Mutating a nanobody against a bacterial Se/S carrier-like protein

The starting design is a 115-residue nanobody that sits against helical parts of its target, a putative Se/S carrier protein-like domain-containing protein from bacteria, and reaches an adjoining loop. Nothing here was measured: all structures and effects on binding are computed predictions.

Target: METAEYSVVLFYSTSNALQAEKLFKKTGVAIKLIPVPRQLSSDCGICLRFDRPDEPSVKAILEKKQIEIQGIHPI

Starting nanobody: QVQLQESGGGLVQPGGSLRLSCAASGSINSNYTVGWYRQPPGKQREWVATITIDGDEFYADSVKGRFAISRDNAKNTVYLQMNDLKPEDTAVYYCNASRGGVKSWGQGTQVTVSS

Here is the predicted structure of the unmutated complex.
Amino acid sequence: METAEYSVVLFYSTSNALQAEKLFKKTGVAIKLIPVPRQLSSDCGICLRFDRPDEPSVKAILEKKQIEIQGIHPI
Amino acid sequence: QVQLQESGGGLVQPGGSLRLSCAASGSINSNYTVGWYRQPPGKQREWVATITIDGDEFYADSVKGRFAISRDNAKNTVYLQMNDLKPEDTAVYYCNASRGGVKSWGQGTQVTVSS
């Protein structure tokens, strides 16, 4: 498939986003901090992009480590 | 560069148990995060469990409470203990090891849970 399918995690704060980035780098999940896409909004201007098939692991990891998020959205 | 070999797969009845092993040719202990994945027949590969370099364990909801991931540093091996196996657990199981963006995958081991 020529088009990558991504989703993003939205956060309430930059501190939460950076905490999540450090966590996911330990887990082997491919992630990238990016600016929040214009069609979305959040309380902070950065979000964590991940490959959409990885959503189950992303959710489980965020949940276990109790990182508060605003939501997860396809982009 | 680490090389990985899965073993422990086989045919088992529902409710049975298997222990999968992910053995490495190099050290995967505190230097690598190890994950187990599976590919059911006709489906995409899905995440099962992860053990991080810090020893944190994470599980997919579908296996939580039934599967346990562990690491034996002396044997340079990561295990996946699979209990209360169900037909939907039938898949080829793969381990991978990752560090700093570098990933190594094993060849896979078949687990079949026949009703």

Numbering is sequential along each chain, and all mutations are in the nanobody. Its CDR2 loop lies across target Lys26, Ile61, Lys64 and Lys65, while its framework residue Trp47 rests on target Pro56, Ser57 and Ala60. CDR1 and CDR3 meet target residues 26 to 28. Each mutant is built from, and compared with, the best design so far, initially this one.

1. What do Thr33Asn and Tyr59Asn do? Nanobody Thr33 hydrogen-bonds to the backbone of target Lys26 and packs against target Thr27, while Tyr59 grazes target Ala60. The pair is expected to hurt binding and is dropped. The mutant has no reliable placement; asparagine may fit poorly where threonine sat.

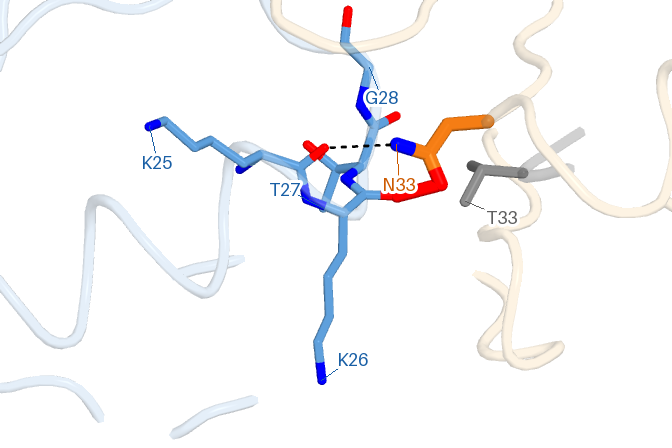
Thr33Asn near target Lys26 and Thr27, with the old side chain gray, the new one orange and target residues blue. Only one of the repeated predictions is pictured each time, with dashes for its possible hydrogen bonds; the discussion ignores those that don't recur across predictions.

2. How do Thr50Leu, Asp56Glu, Tyr59Met and Lys103Asp fare? Nanobody Thr50 and Tyr59 brush target Thr27 and Ala60 respectively, Asp56 forms a salt bridge with target Lys65, and Lys103 hydrogen-bonds to the target's Gly28 backbone. Binding is predicted to weaken greatly, so none is kept. The pose is uncertain, though aspartate cannot donate lysine's hydrogen bond.

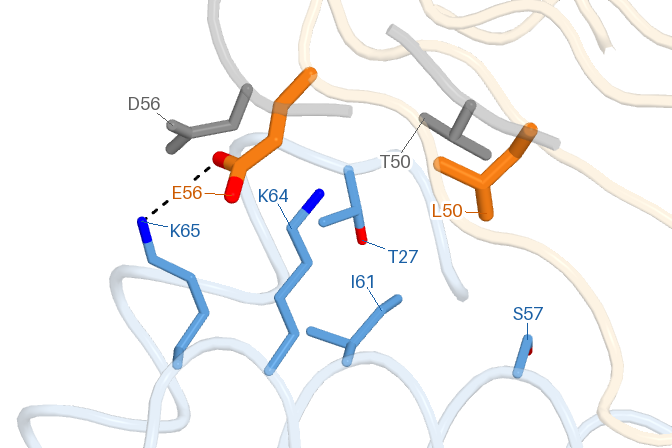
Asp56Glu and Thr50Leu with target Thr27, Lys64 and Lys65.

3. What about Thr33Asp, Glu57Phe, Phe58Val and Ser98Asp? Nanobody Thr33 and Ser98 face target residues 26 to 28, Glu57 bonds through its backbone to target Lys64, and Phe58 packs against target Ile61, Lys64 and Lys65. The set is expected to hurt badly and is discarded. No convincing pose emerges; valine probably covers too little of the ring's patch.

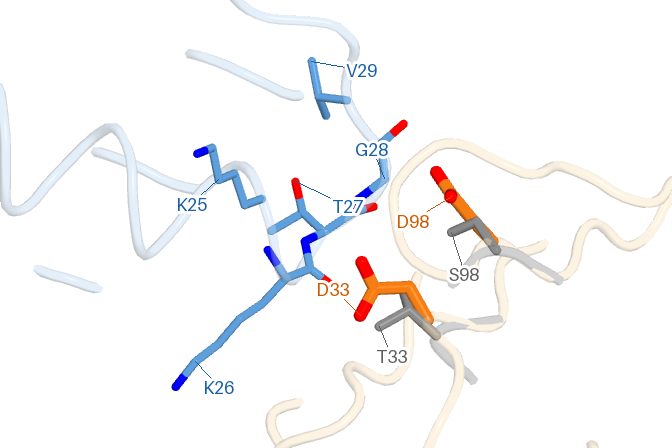
Thr33Asp and Ser98Asp, laid onto the earlier pose, near target Lys26, Thr27 and Gly28.

4. What follows from Thr33Gln, Thr50Tyr, Asp54Tyr and Phe58Leu? The nanobody's two threonines touch target Thr27, its Asp54 pairs with target Lys26, and its Phe58 covers target Ile61. Much weaker binding is predicted, and the start stays. With no dependable pose, the loss of a charge and of that ring are both plausible causes.

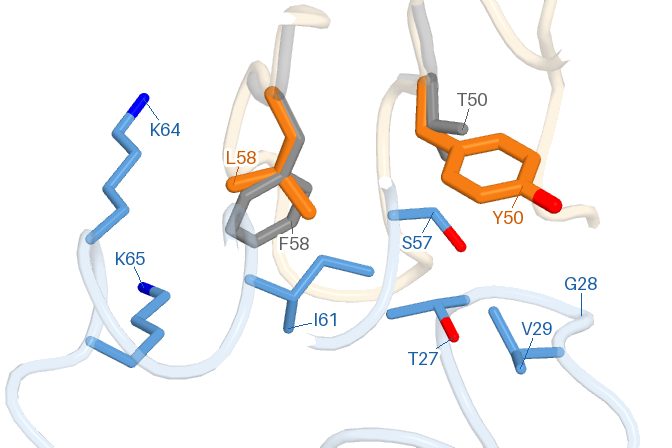
Phe58Leu and Thr50Tyr, laid onto the earlier pose, with target Thr27, Ile61 and Lys64.

5. And Thr52Tyr with Lys103Glu? Nanobody Thr52 lightly touches target Lys26 and Thr27, and Lys103 bonds to the target's Gly28 backbone. These are expected to hurt considerably and are left behind. The placement is doubtful. Tyrosine may be too bulky, and glutamate offers no donor to a backbone carbonyl.

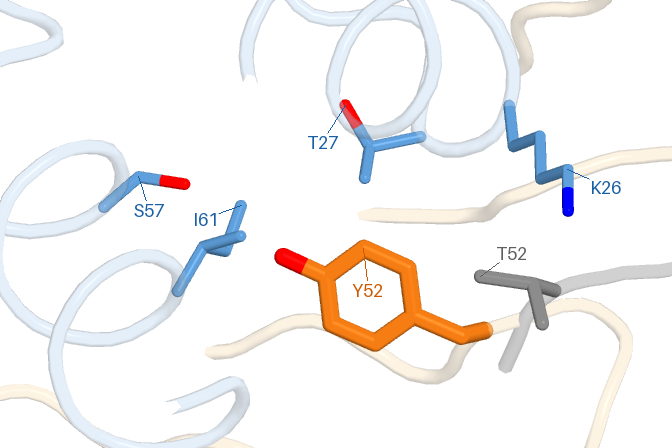
Thr52Tyr near target Lys26 and Thr27.

6. What comes of Thr52Ser, Asp54Asn, Asp56Glu and Tyr59Ile? Nanobody Asp54 and Asp56 pair with target Lys26 and Lys65, while Thr52 and Tyr59 make only glancing contact. Predicted binding weakens sharply, so the mutant is dropped. It finds no clear pose, perhaps partly because asparagine removes a charge facing a lysine.

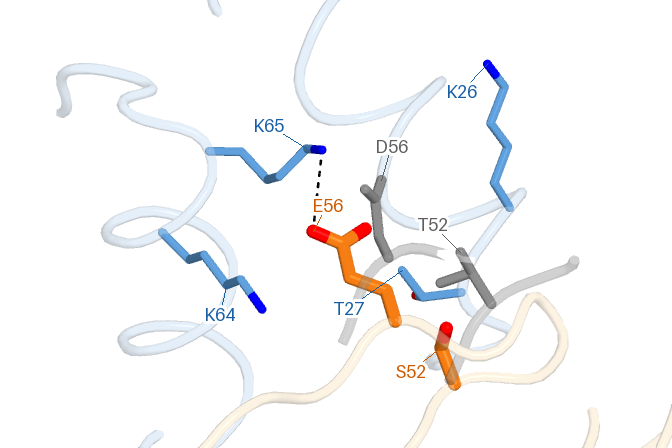
Asp56Glu and Thr52Ser with target Lys26, Lys64 and Lys65.

7. How does the nanobody take Thr52Ser, Phe58Tyr and Lys103His? Its Thr52 skims target Lys26 and Thr27, Phe58 covers target Ile61, Lys64 and Lys65, and Lys103 bonds to target Gly28. Binding is predicted to stay about the same, and the start remains the best design so far. Nanobody Tyr58 keeps the ring's contacts, His103 keeps the hydrogen bond, and Ile53 now packs against target Lys26. These replacements seem to preserve the useful chemistry.

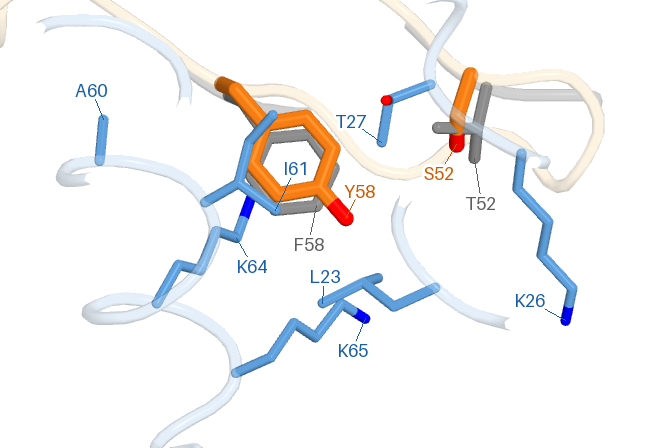
Phe58Tyr and Thr52Ser with target Lys26, Ile61, Lys64 and Lys65.

8. What happens with Thr33Ser, Asp54Thr, Asp56Asn and Phe58Leu? Nanobody Thr33 and Asp54 engage target Lys26, while Asp56 and Phe58 meet target Lys65. The combination is expected to hurt severely and is not kept. No pose is trustworthy, possibly because two acids and a ring leave a lysine-rich site together.

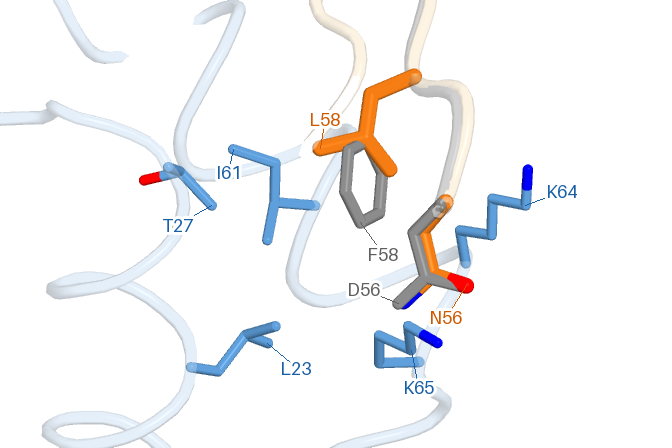
Phe58Leu and Asp56Asn, laid onto the earlier pose, beside target Ile61, Lys64 and Lys65.

9. Where do Asp54Glu, Glu57Thr and Phe58Asp lead? Nanobody Asp54 pairs with target Lys26, Glu57's backbone bonds to target Lys64, and Phe58 lies on target Ile61. They are predicted to weaken binding heavily and are discarded. The pose is unresolved, but a charged aspartate is probably a poor partner for hydrophobic isoleucine.

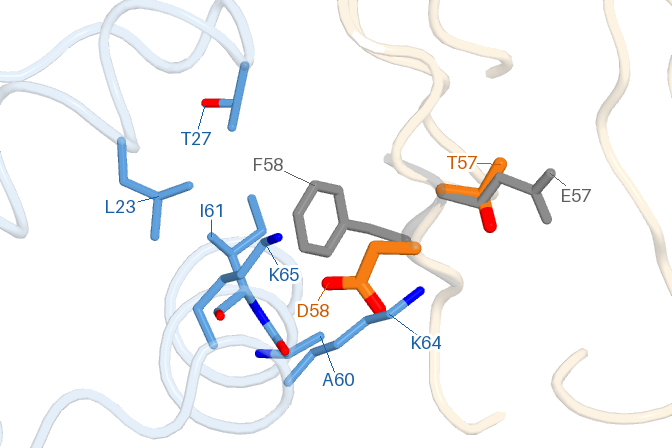
Phe58Asp and Glu57Thr, laid onto the earlier pose, near target Ile61, Lys64 and Lys65.

10. What of Phe58Leu with Lys103Leu? Nanobody Phe58 packs on target Ile61 and the neighbouring lysines, and Lys103 bonds to target Gly28. Weaker binding is predicted, so the start stands. The mutant cannot be placed reliably; leucine offers neither a flat ring nor a side-chain hydrogen bond, and either loss could matter.

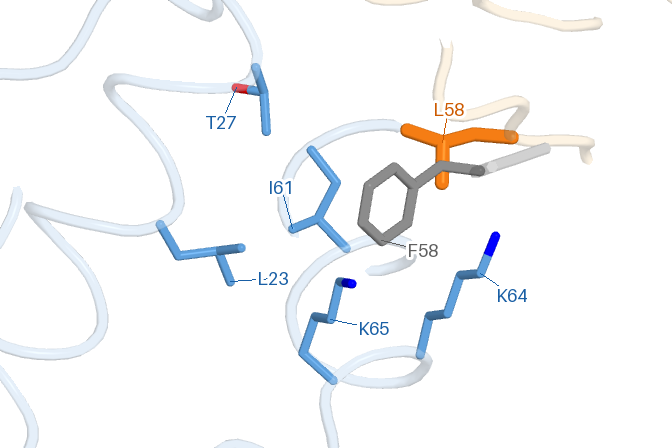
Phe58Leu beside target Ile61, Lys64 and Lys65.

11. What is the effect of Thr33Ile, Thr52Gly and Ser98Asn? Nanobody Thr33 bonds to target Lys26, while Thr52 and Ser98 skim target residues 26 to 28. The three are expected to hurt and are set aside. No firm pose explains why, though isoleucine may crowd target Thr27.

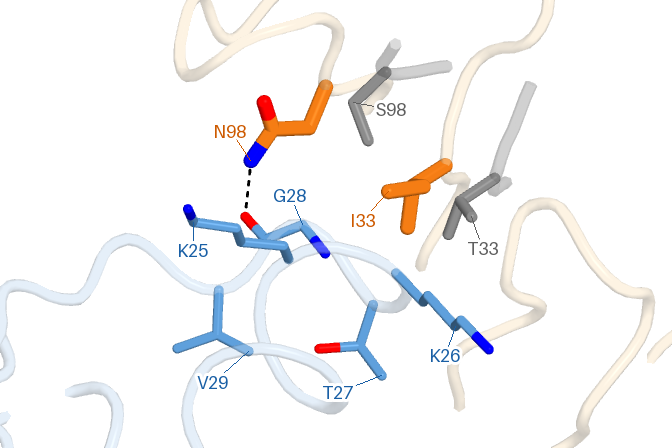
Thr33Ile and Ser98Asn near target Lys26, Thr27 and Gly28.

12. How do Glu57Gly and Phe58Tyr fare together? Nanobody Glu57 holds target Lys64 through its backbone, and Phe58 covers target Ile61, Lys64 and Lys65. The pair is predicted to strengthen binding greatly, making this the best design so far. Nanobody Gly57 keeps the backbone bond, and Tyr58 packs on target Ala60, Ile61 and Lys64. The pose shifts: nanobody Thr33 and Ile53 now bond to the target's Thr27 backbone, and Asp54 loses its salt bridge. Glycine's flexibility may let CDR2 settle differently, but neither mutation is tested alone.

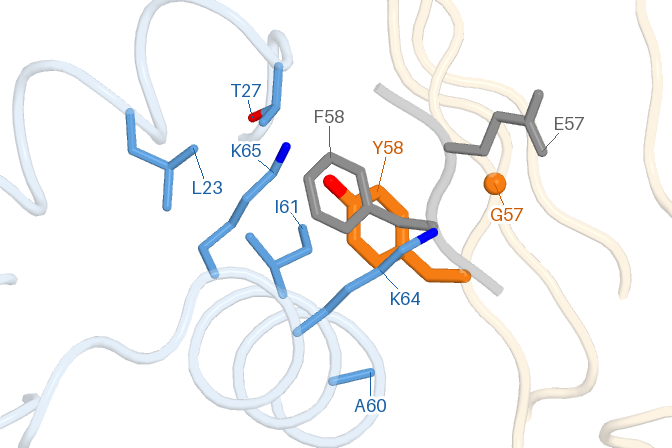
Phe58Tyr and Glu57Gly with target Ala60, Ile61, Lys64 and Lys65.

13. What do Thr50Tyr, Gly57Leu, Tyr58Lys and Gly100Ala bring? Nanobody Gly57 and Tyr58 hold target Lys64, while Thr50 and Gly100 graze target Ser57 and Ala30 respectively. They are expected to hurt a great deal, and none is kept. The pose becomes uncertain; the new lysine may be repelled by the target's own.

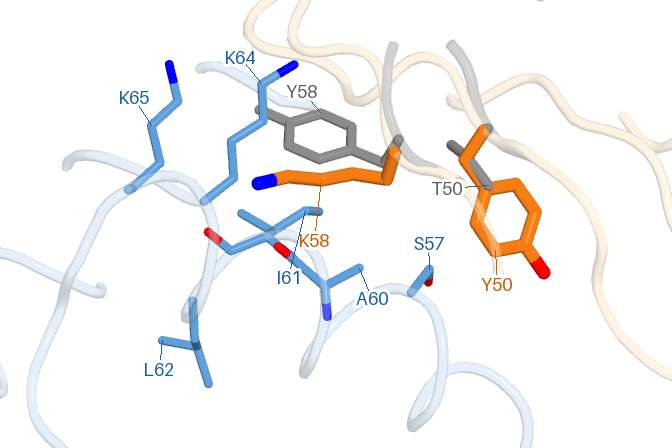
Tyr58Lys and Thr50Tyr, laid onto the earlier pose, near target Ser57, Ile61 and Lys64.

14. What about Thr33Ala, Thr52Ser and Ser98Arg? Nanobody Thr33 bonds to the target's Thr27 backbone, Thr52 packs on that residue, and Ser98 has no steady contact. This set is expected to help, and all three are carried forward. In a shifted pose, nanobody Ala33 and Ser52 pack on target Thr27, while Arg98 lies against target Gly28 and forms a salt bridge with target Asp54. The nanobody's own Asp54 again pairs with target Lys26, and Ile53's backbone bond moves there too. Arginine's reach and the two smaller side chains may share the credit.

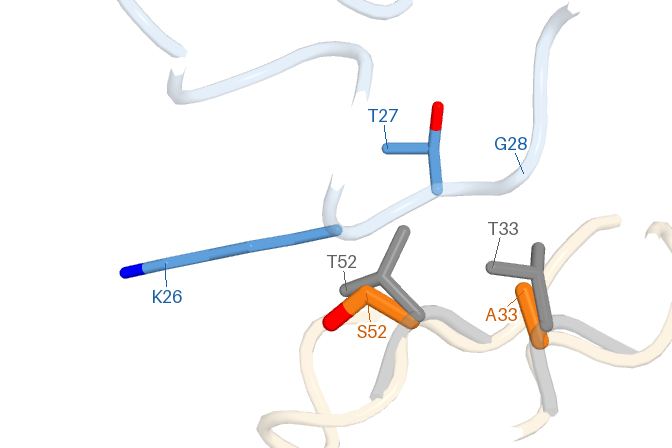
Thr33Ala and Thr52Ser, with the old binder laid onto the new pose, near target Lys26, Thr27 and Gly28.

15. What results from Asn31Lys, Val34Phe, Ile53Thr and Lys103His? Of these nanobody residues, only Ile53 has steady contact, packing on target Lys26 and bonding backbone to backbone with it. Stronger binding is predicted, and the mutant becomes the best design so far. Nanobody Thr53 keeps both contacts, and the other three still make none. Nanobody Ser52 moves from target Thr27 to Lys26, and Arg98 and Gly101 gain bonds to the target's Gly28 backbone. The benefit may be indirect, and the contacts single out no mutation.

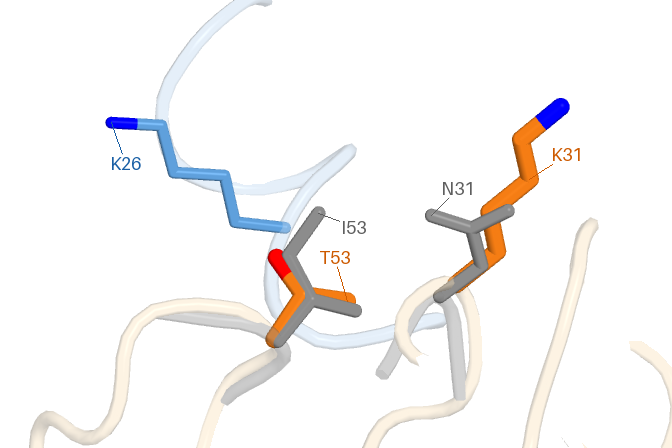
Ile53Thr and Asn31Lys with target Lys26.

16. How do Tyr58His, Tyr59Phe and Arg98Phe turn out? Nanobody Tyr58 covers target Ile61, Lys64 and Lys65, Tyr59 brushes target Ala60, and Arg98 engages target Gly28 and Asp54. They are predicted to weaken binding markedly and are dropped. Nanobody His58 misses target Lys65, Phe98 only packs on target Gly28, and Gly101's bond disappears. Those losses, including arginine's salt bridge, probably outweigh a new bridge from nanobody Asp56 to target Lys64.

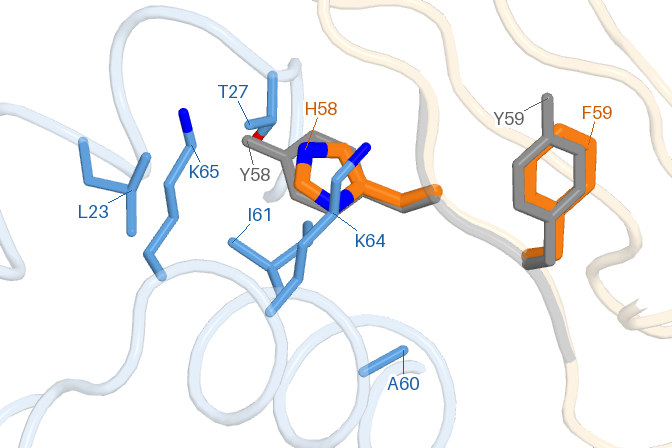
Tyr58His and Tyr59Phe with target Ala60, Ile61, Lys64 and Lys65.

17. And Ala33Met, Tyr58Trp, Tyr59Gln and Gly101Ser? Nanobody Ala33 packs on target Thr27, Tyr58 covers target Ile61, Tyr59 grazes target Ala60, and Gly101 bonds to target Gly28. The set is expected to hurt substantially and is discarded. No credible pose remains; methionine and tryptophan may be too large for their sites.

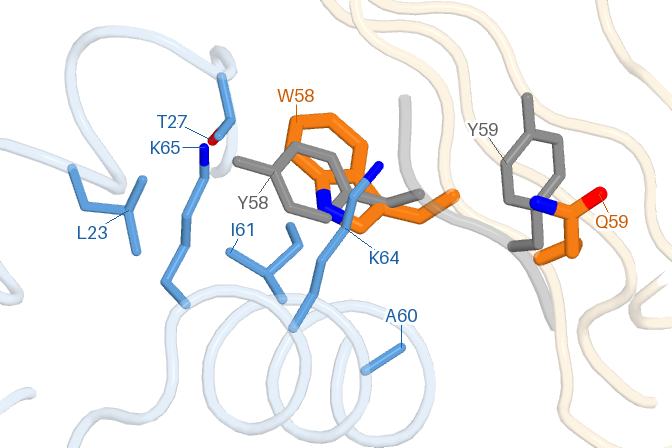
Tyr58Trp and Tyr59Gln near target Ala60, Ile61 and Lys64.

18. What happens with Ser52Tyr, Gly57Ser, Gly100Trp and Gly101Asp? Nanobody Ser52 packs on target Lys26, Gly57 and Gly101 bond to target Lys64 and Gly28 respectively, and Gly100 skims target Gly28. Predicted binding is far weaker, so none is retained. The placement is unreliable. Added bulk may prevent close approach, or the loops may need shapes that glycine allows.

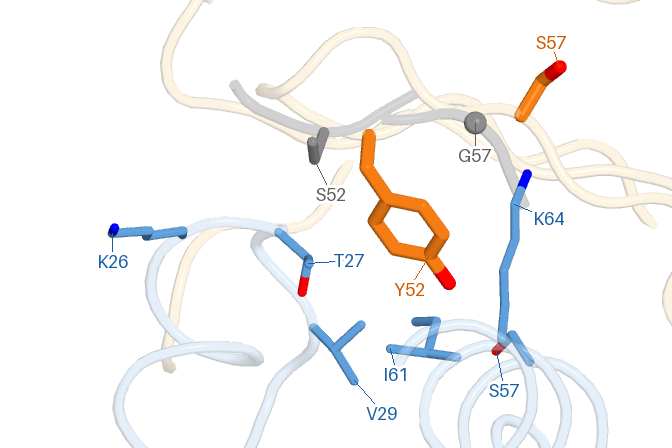
Ser52Tyr and Gly57Ser near target Lys26, Thr27 and Lys64.

19. What do Asp56Glu and Tyr58Ile do? Nanobody Asp56 pairs with target Lys65, and Tyr58 packs on target Ile61, Lys64 and Lys65. The pair is expected to hurt badly and is dropped. Nanobody Glu56 forms salt bridges with both lysines, but Ile58 packs only on target Ala60 and Ile61. The extra charge pairing apparently cannot replace a ring lying along the lysines' carbon chains.

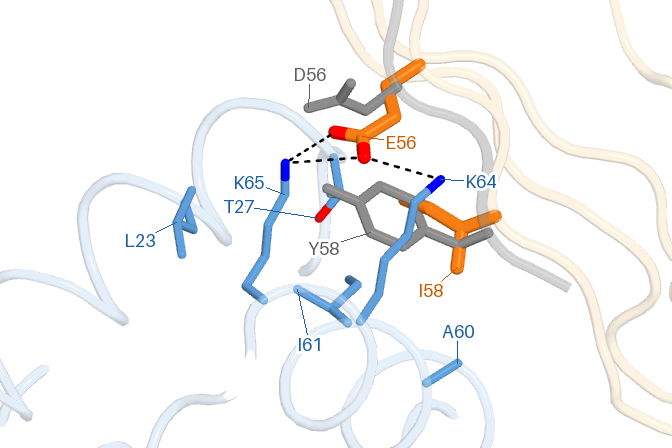
Tyr58Ile and Asp56Glu with target Ala60, Ile61, Lys64 and Lys65.

The best design overall is mutant 15, with a confidently modelled interface and much stronger predicted binding than the start. It carries Asn31Lys, Thr33Ala, Val34Phe, Thr52Ser, Ile53Thr, Glu57Gly, Phe58Tyr, Ser98Arg and Lys103His.

Final nanobody: QVQLQESGGGLVQPGGSLRLSCAASGSINSKYAFGWYRQPPGKQREWVATISTDGDGYYADSVKGRFAISRDNAKNTVYLQMNDLKPEDTAVYYCNARRGGVHSWGQGTQVTVSS

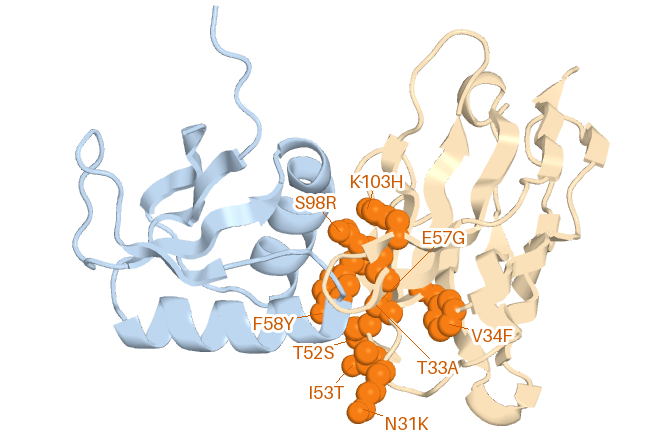
The whole final complex, with the target pale blue, the binder pale orange and side chains that differ from the start as orange spheres.

So what does this target want from a binder? The predictions favor tyrosine or phenylalanine at nanobody position 58, against target Ile61, Lys64 and Lys65, with aspartates at nanobody 54 and 56 facing target Lys26 and Lys65. They favor arginine at nanobody 98, reaching target Gly28 and Asp54, and small side chains at nanobody 33 and 52, beside target Thr27 and Lys26. Nanobody Thr53, Gly57 and Gly101 supply backbone hydrogen bonds, and the never-mutated Trp47 covers target Pro56, Ser57 and Ala60.

The predictions argue against bulk at nanobody 33, 50 and 52, replacing its interface aspartates or glycines, and aliphatic, charged, histidine or tryptophan side chains at 58. Every mutant combines several mutations, so these preferences are inferred from patterns rather than isolated effects.